Mutating a minibinder against a bacterial universal stress protein

The target was a bacterial universal stress protein.

Target sequence: MDDVRKILVPVDFSANSCKILALAASLANRFKAELAVVFVVQSFDDYSGFFVPHEPISQFEEEMIRNAEEKMQSFVQECLPAGTPVQTRVLTGDVAASIIEHAAQTGVDLIVIGTHGYRGLERVLFGSVAEKVIKRADCPVISINPYRS

Starting binder sequence: PTLLERIKMHAREIFKEQVEVAEELAEPGETYDINVSKPLKDFPGGGVFTLRYTVHRPTPEELQ

Predicted structure:
Amino acid sequence: MDDVRKILVPVDFSANSCKILALAASLANRFKAELAVVFVVQSFDDYSGFFVPHEPISQFEEEMIRNAEEKMQSFVQECLPAGTPVQTRVLTGDVAASIIEHAAQTGVDLIVIGTHGYRGLERVLFGSVAEKVIKRADCPVISINPYRS
Amino acid sequence: PTLLERIKMHAREIFKEQVEVAEELAEPGETYDINVSKPLKDFPGGGVFTLRYTVHRPTPEELQ
Repeated sequence: MDDVRKILVPVDFSANSCKILALAASLANRFKAELAVVFVVQSFDDYSGFFVPHEPISQFEEEMIRNAEEKMQSFVQECLPAGTPVQTRVLTGDVAASIIEHAAQTGVDLIVIGTHGYRGLERVLFGSVAEKVIKRADCPVISINPYRS
Repeated sequence: PTLLERIKMHAREIFKEQVEVAEELAEPGETYDINVSKPLKDFPGGGVFTLRYTVHRPTPEELQ
């Protein structure tokens, strides 16, 4: 049977992502798998020109990446027990494509991704990323929607 | 076992472990809708095999 050796968790730094990460970390422990966490900074393009920076877009993206890296470190510290082995990475680009490509490039065997509100499929934004990942990934995908009733 | 059976067995194993983890970690009043999807890329026509389950931890009031 195919082993699960590396689990990838895309996050958006929300409380739901924290719960999803905790679930994925426990799952990784059961499989004795590596745990990797990613956040994707969506690339700016000409659409961001309503606020036209005087500097090149790359400088703005660099600052956003740095801020995301700082937030990633505090996020995993908040969500996981101290000392939990975890690899973190900030990616840039199209959210779904970046997740899929990173998973393929780093040998990920399982993706655990959150969706917005079970009953709410009301927030389609992150749900459409999950749908694209499910359809395009080469490995199994767990999608989880945590909520309180 | 056939390719399809291997795909289903793998998805079921992952699903079982994830459901058990959710049952262990859920706090009173929490619900987790869990889907395990595995691509059928080598299967004619393609597609995605999906298993779905809802885990709910009742509050003490719900148990009364």

All structures and binding outcomes described here were predicted by computer, and none was measured.

The first mutant of the starting template combined p.Ile14Leu, p.Asp33Glu, p.Ser37Ala and p.Lys41Tyr. Helical Ile14 had rested against target Val4, Leu110, Pro140 and Ile142. In the binder's first strand, Asp33 and Ser37 had paired with the backbone of target Asn145 and Val141, while loop residue Lys41 had formed a salt bridge with target Asp138. The mutant ranked far lower. It could not be placed reliably on the target, so the cause remained unclear.

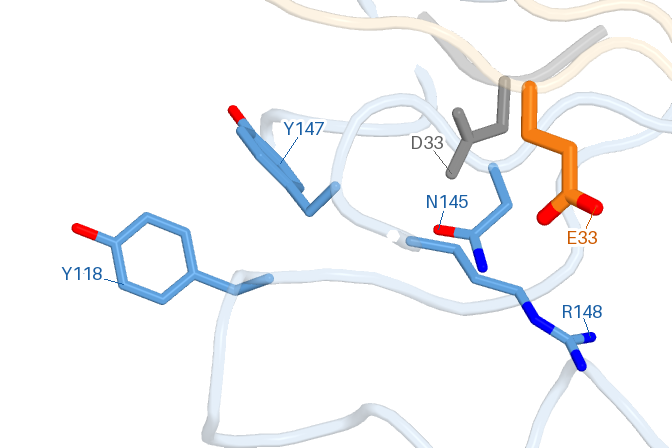
The p.Asp33Glu site, with the old side chain gray, the new one orange, and target Tyr118, Asn145, Tyr147 and Arg148 blue. The close-ups each come from a single predicted structure, whose polar contacts are dashed; the discussion ignores those that don't recur across predictions.

Next came p.Glu20Tyr, p.Val21Asn, p.Ser37Leu and p.Pro39Trp. On the helix, Glu20 had made a salt bridge with target Arg30, and Val21 had touched target Leu23, Ser26 and Arg30. On the strand, Ser37 had leaned on target Ile134, and Pro39 had grazed target residues 137 to 140. This combination ranked far lower than the template. Its binding geometry was uncertain, though a polar Asn21 or a crowded strand could have been responsible.

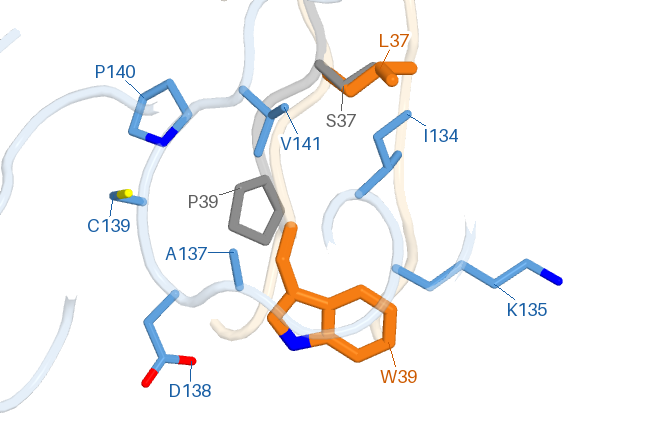
Mutations p.Ser37Leu and p.Pro39Trp near target Ile134, Asp138 and Pro140.

The mutations p.Ala22Gly and p.Asn35Met changed a helix residue that had skimmed target Leu23 and a strand residue hydrogen-bonded to target Ser143. The pair ranked far lower, and no dependable complex emerged. Glycine may have loosened the helix, or methionine may have cost a side-chain hydrogen bond.

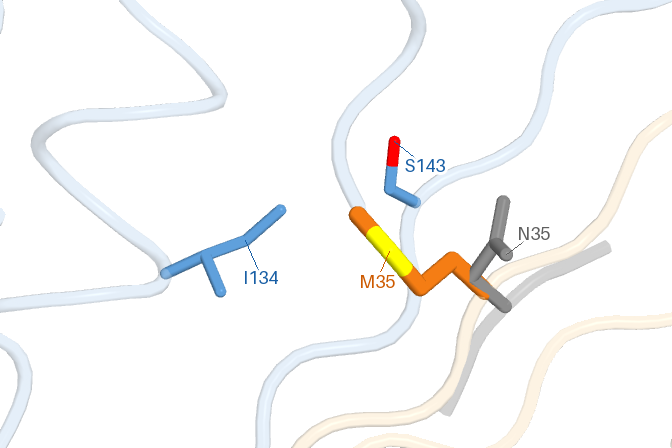
Mutation p.Asn35Met beside target Ile134 and Ser143.

Another mutant joined p.Glu20Phe with p.Tyr32His. Binder Glu20 had paired with target Arg30, and strand residue Tyr32 had lain against target Leu23, Ile144 and Pro146. It too ranked far lower. There was no trustworthy placement to inspect, but the smaller, more polar histidine plausibly suited that nonpolar patch less well.

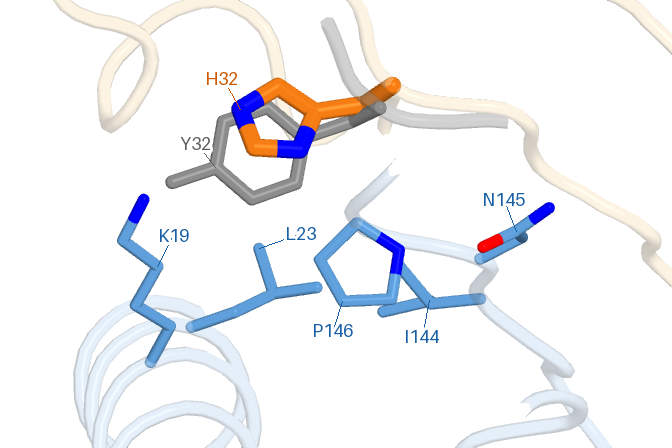
Mutation p.Tyr32His among target Leu23, Ile144 and Pro146.

The single mutation p.Thr31Trp replaced a strand residue that had touched target Tyr147 and paired with its backbone. The result ranked far lower. Its position on the target was unresolved, but the bulky indole may have obstructed strand pairing.

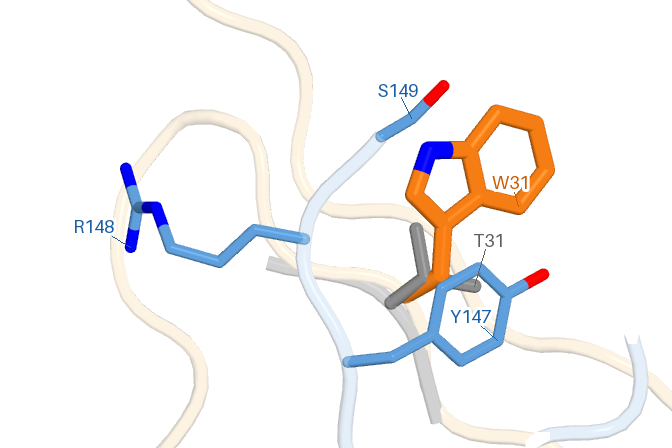
Mutation p.Thr31Trp with target Tyr147, Arg148 and Ser149.

With p.Glu13Lys, the charge was reversed at a helix position that had only brushed target Met1 and Phe31. This mutant ranked far higher and became the template. Lys13 settled against target Phe31, binder Gln18 reached target Leu27, and binder Asp33 gained a hydrogen bond to target Tyr147. Lysine's long aliphatic stem probably suited the aromatic ring, and its charge may have complemented the target's acidic N-terminus.

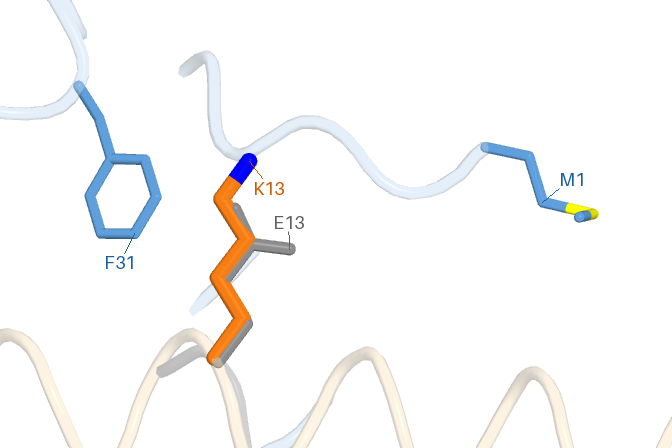
Mutation p.Glu13Lys near target Met1 and Phe31.

The following mutant carried p.Lys13Arg and p.Phe43Leu. Binder Lys13 had touched target Phe31, whereas loop residue Phe43 had no lasting target contact. It ranked lower than the template. Arg13 still lay against Phe31 and Leu43 still had no steady partner, so the contacts did not explain the decline.

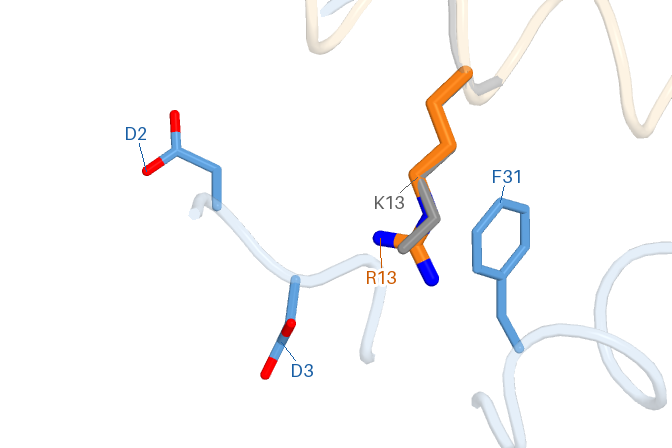
Mutation p.Lys13Arg with target Asp2, Asp3 and Phe31.

Then p.Glu27Val was paired with p.Glu30Asp. Loop residue Glu27 had scarcely reached target Lys19 and Arg148, while strand residue Glu30 had formed salt bridges with both and lain along Arg148. The mutant ranked far lower. Asp30 kept both bridges but lost the packing, Val27 merely grazed Arg148, and the recently gained contacts of binder Gln18 and Asp33 disappeared. Glutamate's extra length may have mattered at position 30, although neither mutation was tested alone.

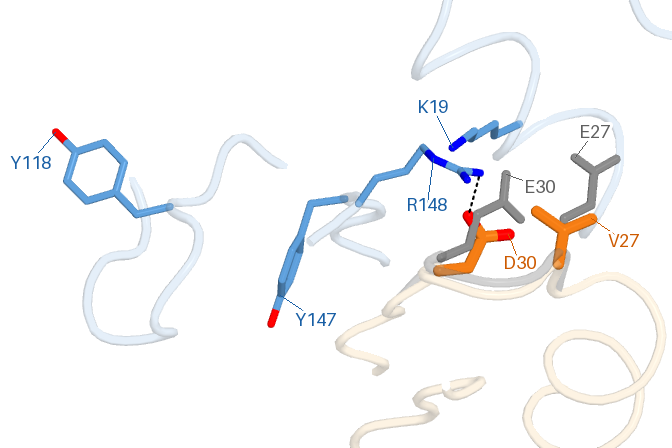
Mutations p.Glu30Asp and p.Glu27Val near target Lys19, Tyr147 and Arg148.

The mutations p.Lys38Val and p.Tyr53Ala fell on the binder's first and second strands. Lys38 had touched target Pro140 and hydrogen-bonded to the backbone of target Asp138; Tyr53 had no persistent target contact. Ranking higher, this mutant took over as the template. Val38 stayed against Pro140, binder Pro39 met target Asp138 and Cys139, and binder Glu27 gained a salt bridge to target Arg148, although binder Gln18 left target Ile144. Valine's preference for strands may have steadied the binding edge, but Ala53 could also have contributed.

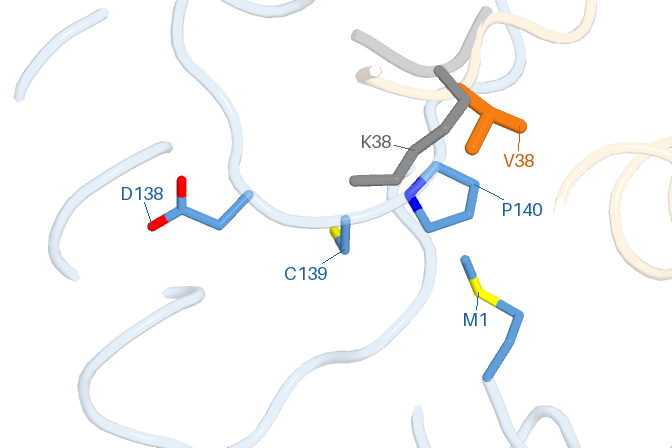
Mutation p.Lys38Val beside target Asp138, Cys139 and Pro140.

Two helix mutations, p.Ile14Tyr and p.Glu24Gly, followed. Ile14 had nestled among target Val4, Leu110, Pro140 and Ile142, and Glu24 had formed a salt bridge with target Arg30. Together they ranked far lower. Tyr14 retained Val4 and Pro140 but exchanged Leu110 and Ile142 for target Phe31, while Gly24 held no contact. Binder Glu17, Val21 and Ser37 also lost some packing. The ring was probably a poor fit for the hydrophobic patch, and glycine may have weakened the helix besides removing a charge pair.

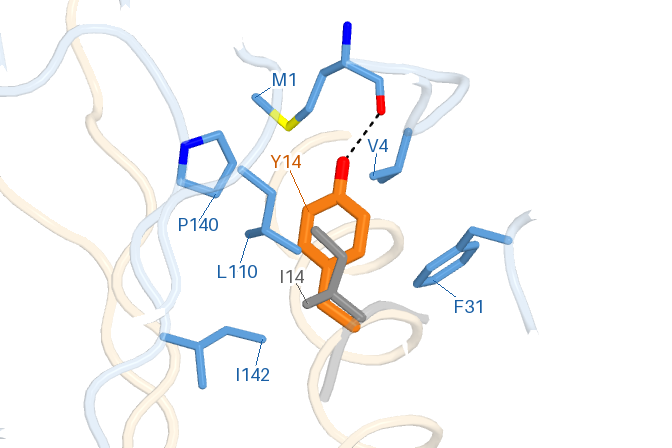
Mutation p.Ile14Tyr among target Val4, Phe31, Leu110, Pro140 and Ile142.

The mutation p.Lys13Arg then appeared alone, replacing the lysine that had rested on target Phe31. It ranked about level with the template and was not kept. Arg13 preserved that contact and added a salt bridge to target Asp3, perhaps offset by contacts lost at binder Val21, Glu27 and Val48. This suggested that p.Phe43Leu had contributed to the earlier decline, though the templates differed.

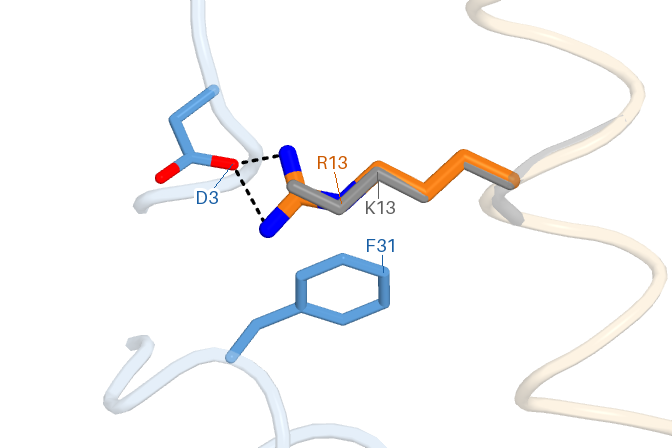
Mutation p.Lys13Arg beside target Asp3 and Phe31.

By itself, p.Glu20Tyr replaced one of the helix glutamates that had paired with target Arg30. The mutant ranked lower. Tyr20 lay against the arginine, but binder Glu17 and Val21 stopped packing there and binder Glu24 lost its salt bridge. The ring seemed to gain its own contact at its neighbors' expense.

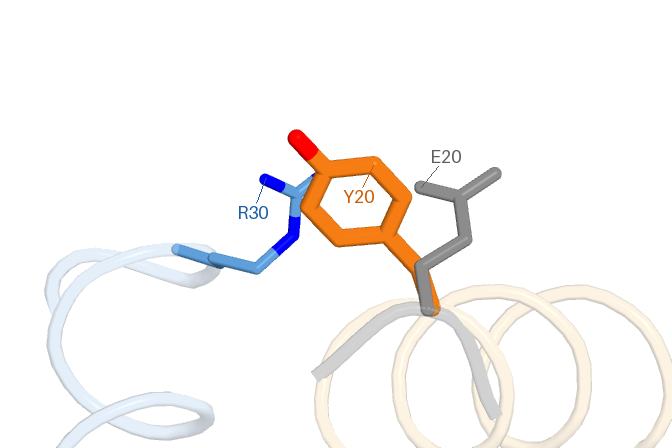
Mutation p.Glu20Tyr next to target Arg30.

A further mutant combined p.Val21Asp and p.Asp33Val. Binder Val21 had sat against target Leu23, Ser26, Leu27 and Arg30, while binder Asp33 had paired with the backbone of target Asn145 and touched target Tyr147. Compared with the template, it ranked far lower. Asp21 made hydrogen bonds to Ser26 and the Leu27 backbone and a salt bridge to Arg30, but no longer packed against either leucine. Val33 kept only the backbone pairing, and binder Val48 lost target Ile134. The new polar bonds probably failed to repay the cost of burying a charge.

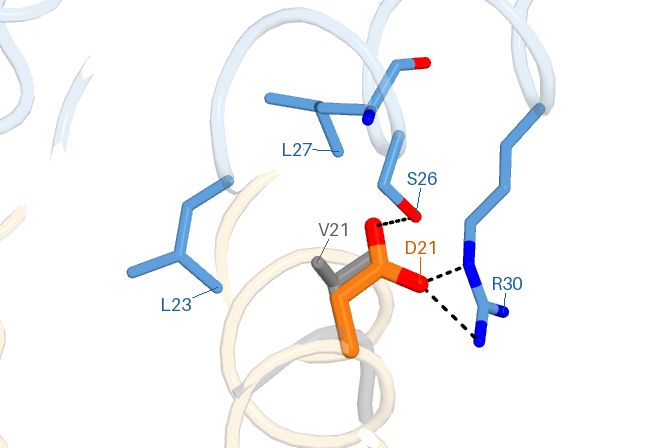
Mutation p.Val21Asp among target Leu23, Ser26, Leu27 and Arg30.

Next, p.His10Val and p.Glu27Trp altered a helix residue that had touched target Asp2 and the loop residue salt-bridged to target Arg148. This pair ranked far lower. Val10 contacted target Met1 instead, and Trp27 hardly reached target Lys19 or Arg148, although binder Asn35 gained a hydrogen bond to target Ser143. Either nonpolar replacement may have been ill suited to its charged surroundings.

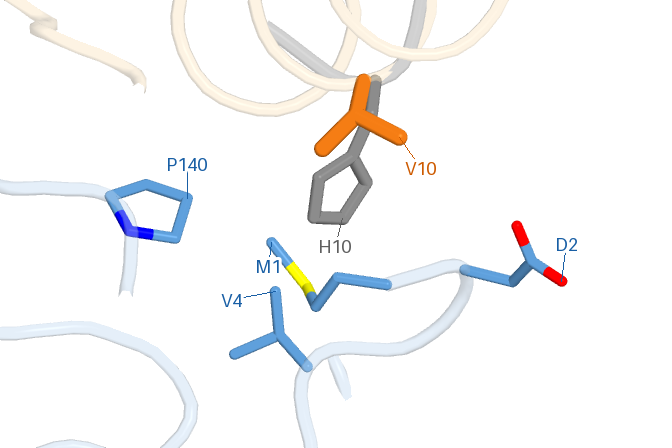
Mutation p.His10Val near target Met1, Asp2, Val4 and Pro140.

Another mutant brought together p.Gln18Val, p.Thr31Ser, p.Pro39Ala and p.Leu63Ala. Helical Gln18 had touched target Leu27 and Ile142. On the strand, Thr31 had paired with target Tyr147, and Pro39 had met target Asp138 and Cys139. Leu63, in the binder's tail, had no stable target contact. The combination ranked higher and became the template. Val18 and Ser31 kept their predecessors' contacts, Ala39 shifted to target Lys135, and Ala63 remained uninvolved. Binder Lys13, Glu17 and Val36 lost packing against target Phe31, Arg30 and Ile142, respectively. Valine plausibly suited its nonpolar partners better than glutamine had, but no single mutation could be credited.

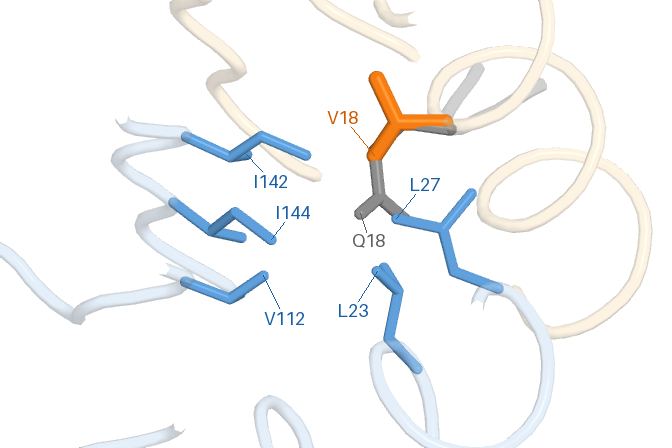
Mutation p.Gln18Val among target Leu23, Leu27, Ile142 and Ile144.

With p.Glu20Leu, an aliphatic side chain replaced a glutamate salt-bridged to target Arg30. The ranking was essentially unchanged, and the template stayed. Leu20 made only glancing contact with Arg30. This bridge therefore appeared dispensable, and tyrosine's earlier penalty more likely came from disturbing its neighbors.

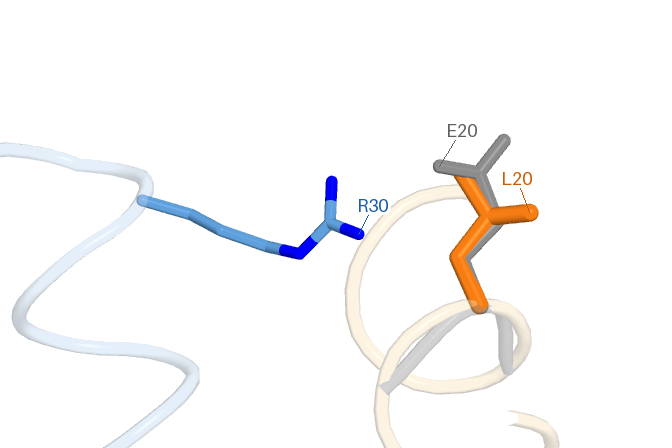
Mutation p.Glu20Leu next to target Arg30.

On its own, p.Asp33Val replaced an aspartate that had paired with the backbone of target Asn145 and both touched and hydrogen-bonded to target Tyr147. The mutant ranked about the same and was not carried forward. Val33 lost the hydrogen bond to Tyr147 but kept the pairing and packing, which apparently sufficed. That pointed to p.Val21Asp as the main liability in the earlier double mutant, albeit on a different template.

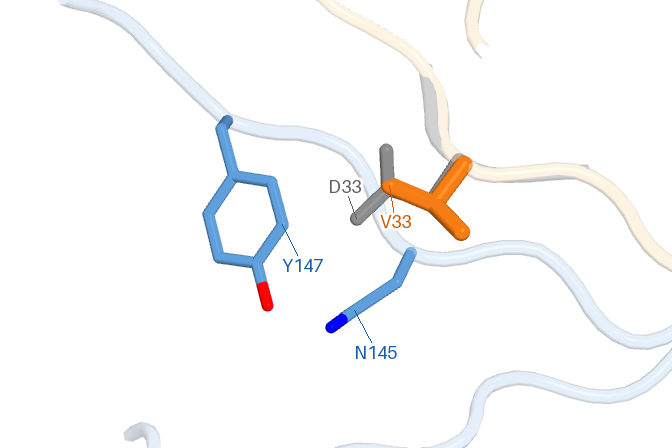
Mutation p.Asp33Val beside target Asn145 and Tyr147.

The best design overall carried p.Glu13Lys, p.Gln18Val, p.Thr31Ser, p.Lys38Val, p.Pro39Ala, p.Tyr53Ala and p.Leu63Ala. It ranked far higher than the starting binder, and its interface was predicted with confidence.

Final binder sequence: PTLLERIKMHARKIFKEVVEVAEELAEPGESYDINVSVALKDFPGGGVFTLRATVHRPTPEEAQ

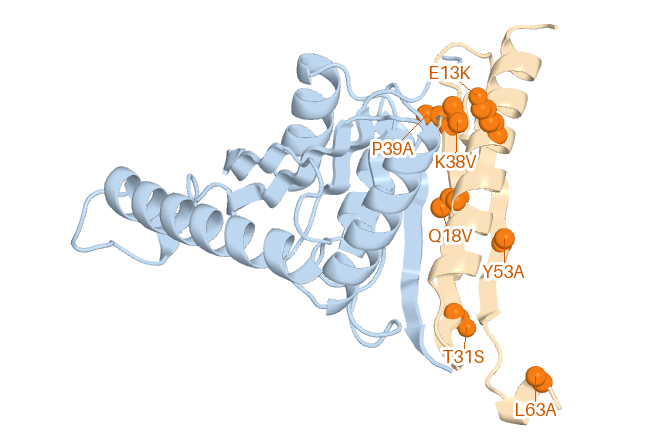
The final complex, with the target pale blue, the binder pale orange and side chains that differ from the start as orange spheres.

Taken together, the predictions favored a binder that laid a helix over the target's hydrophobic surface and paired a strand with target residues 141 to 147. On the helix, they favored aliphatic side chains at positions 14, 18 and 21, facing target Val4, Leu23, Leu27, Leu110 and Ile142. Position 13 did best with a positive charge, either lysine or arginine. Binder Glu17, Glu20 and Glu24 surrounded target Arg30, though position 20 tolerated leucine.

Along the binder's strand, positions 31, 33, 35 and 37 supplied the backbone pairing, with a small side chain favored at 31 and either aspartate or valine accepted at 33. The best design also placed Tyr32 against target Leu23 and Pro146, and Val38 against target Pro140. At the margins, it kept His10 beside target Asp2, Glu27 and Glu30 on target Arg148, and Lys41 on target Asp138.

The predictions disfavored tryptophan at binder position 31 and tyrosine at 20, each tested alone. With less certainty, because the mutations came in groups, they also argued against polar residues at 21, tyrosine at 14, histidine at 32, glycine in the helix and replacing the glutamates at 27 and 30.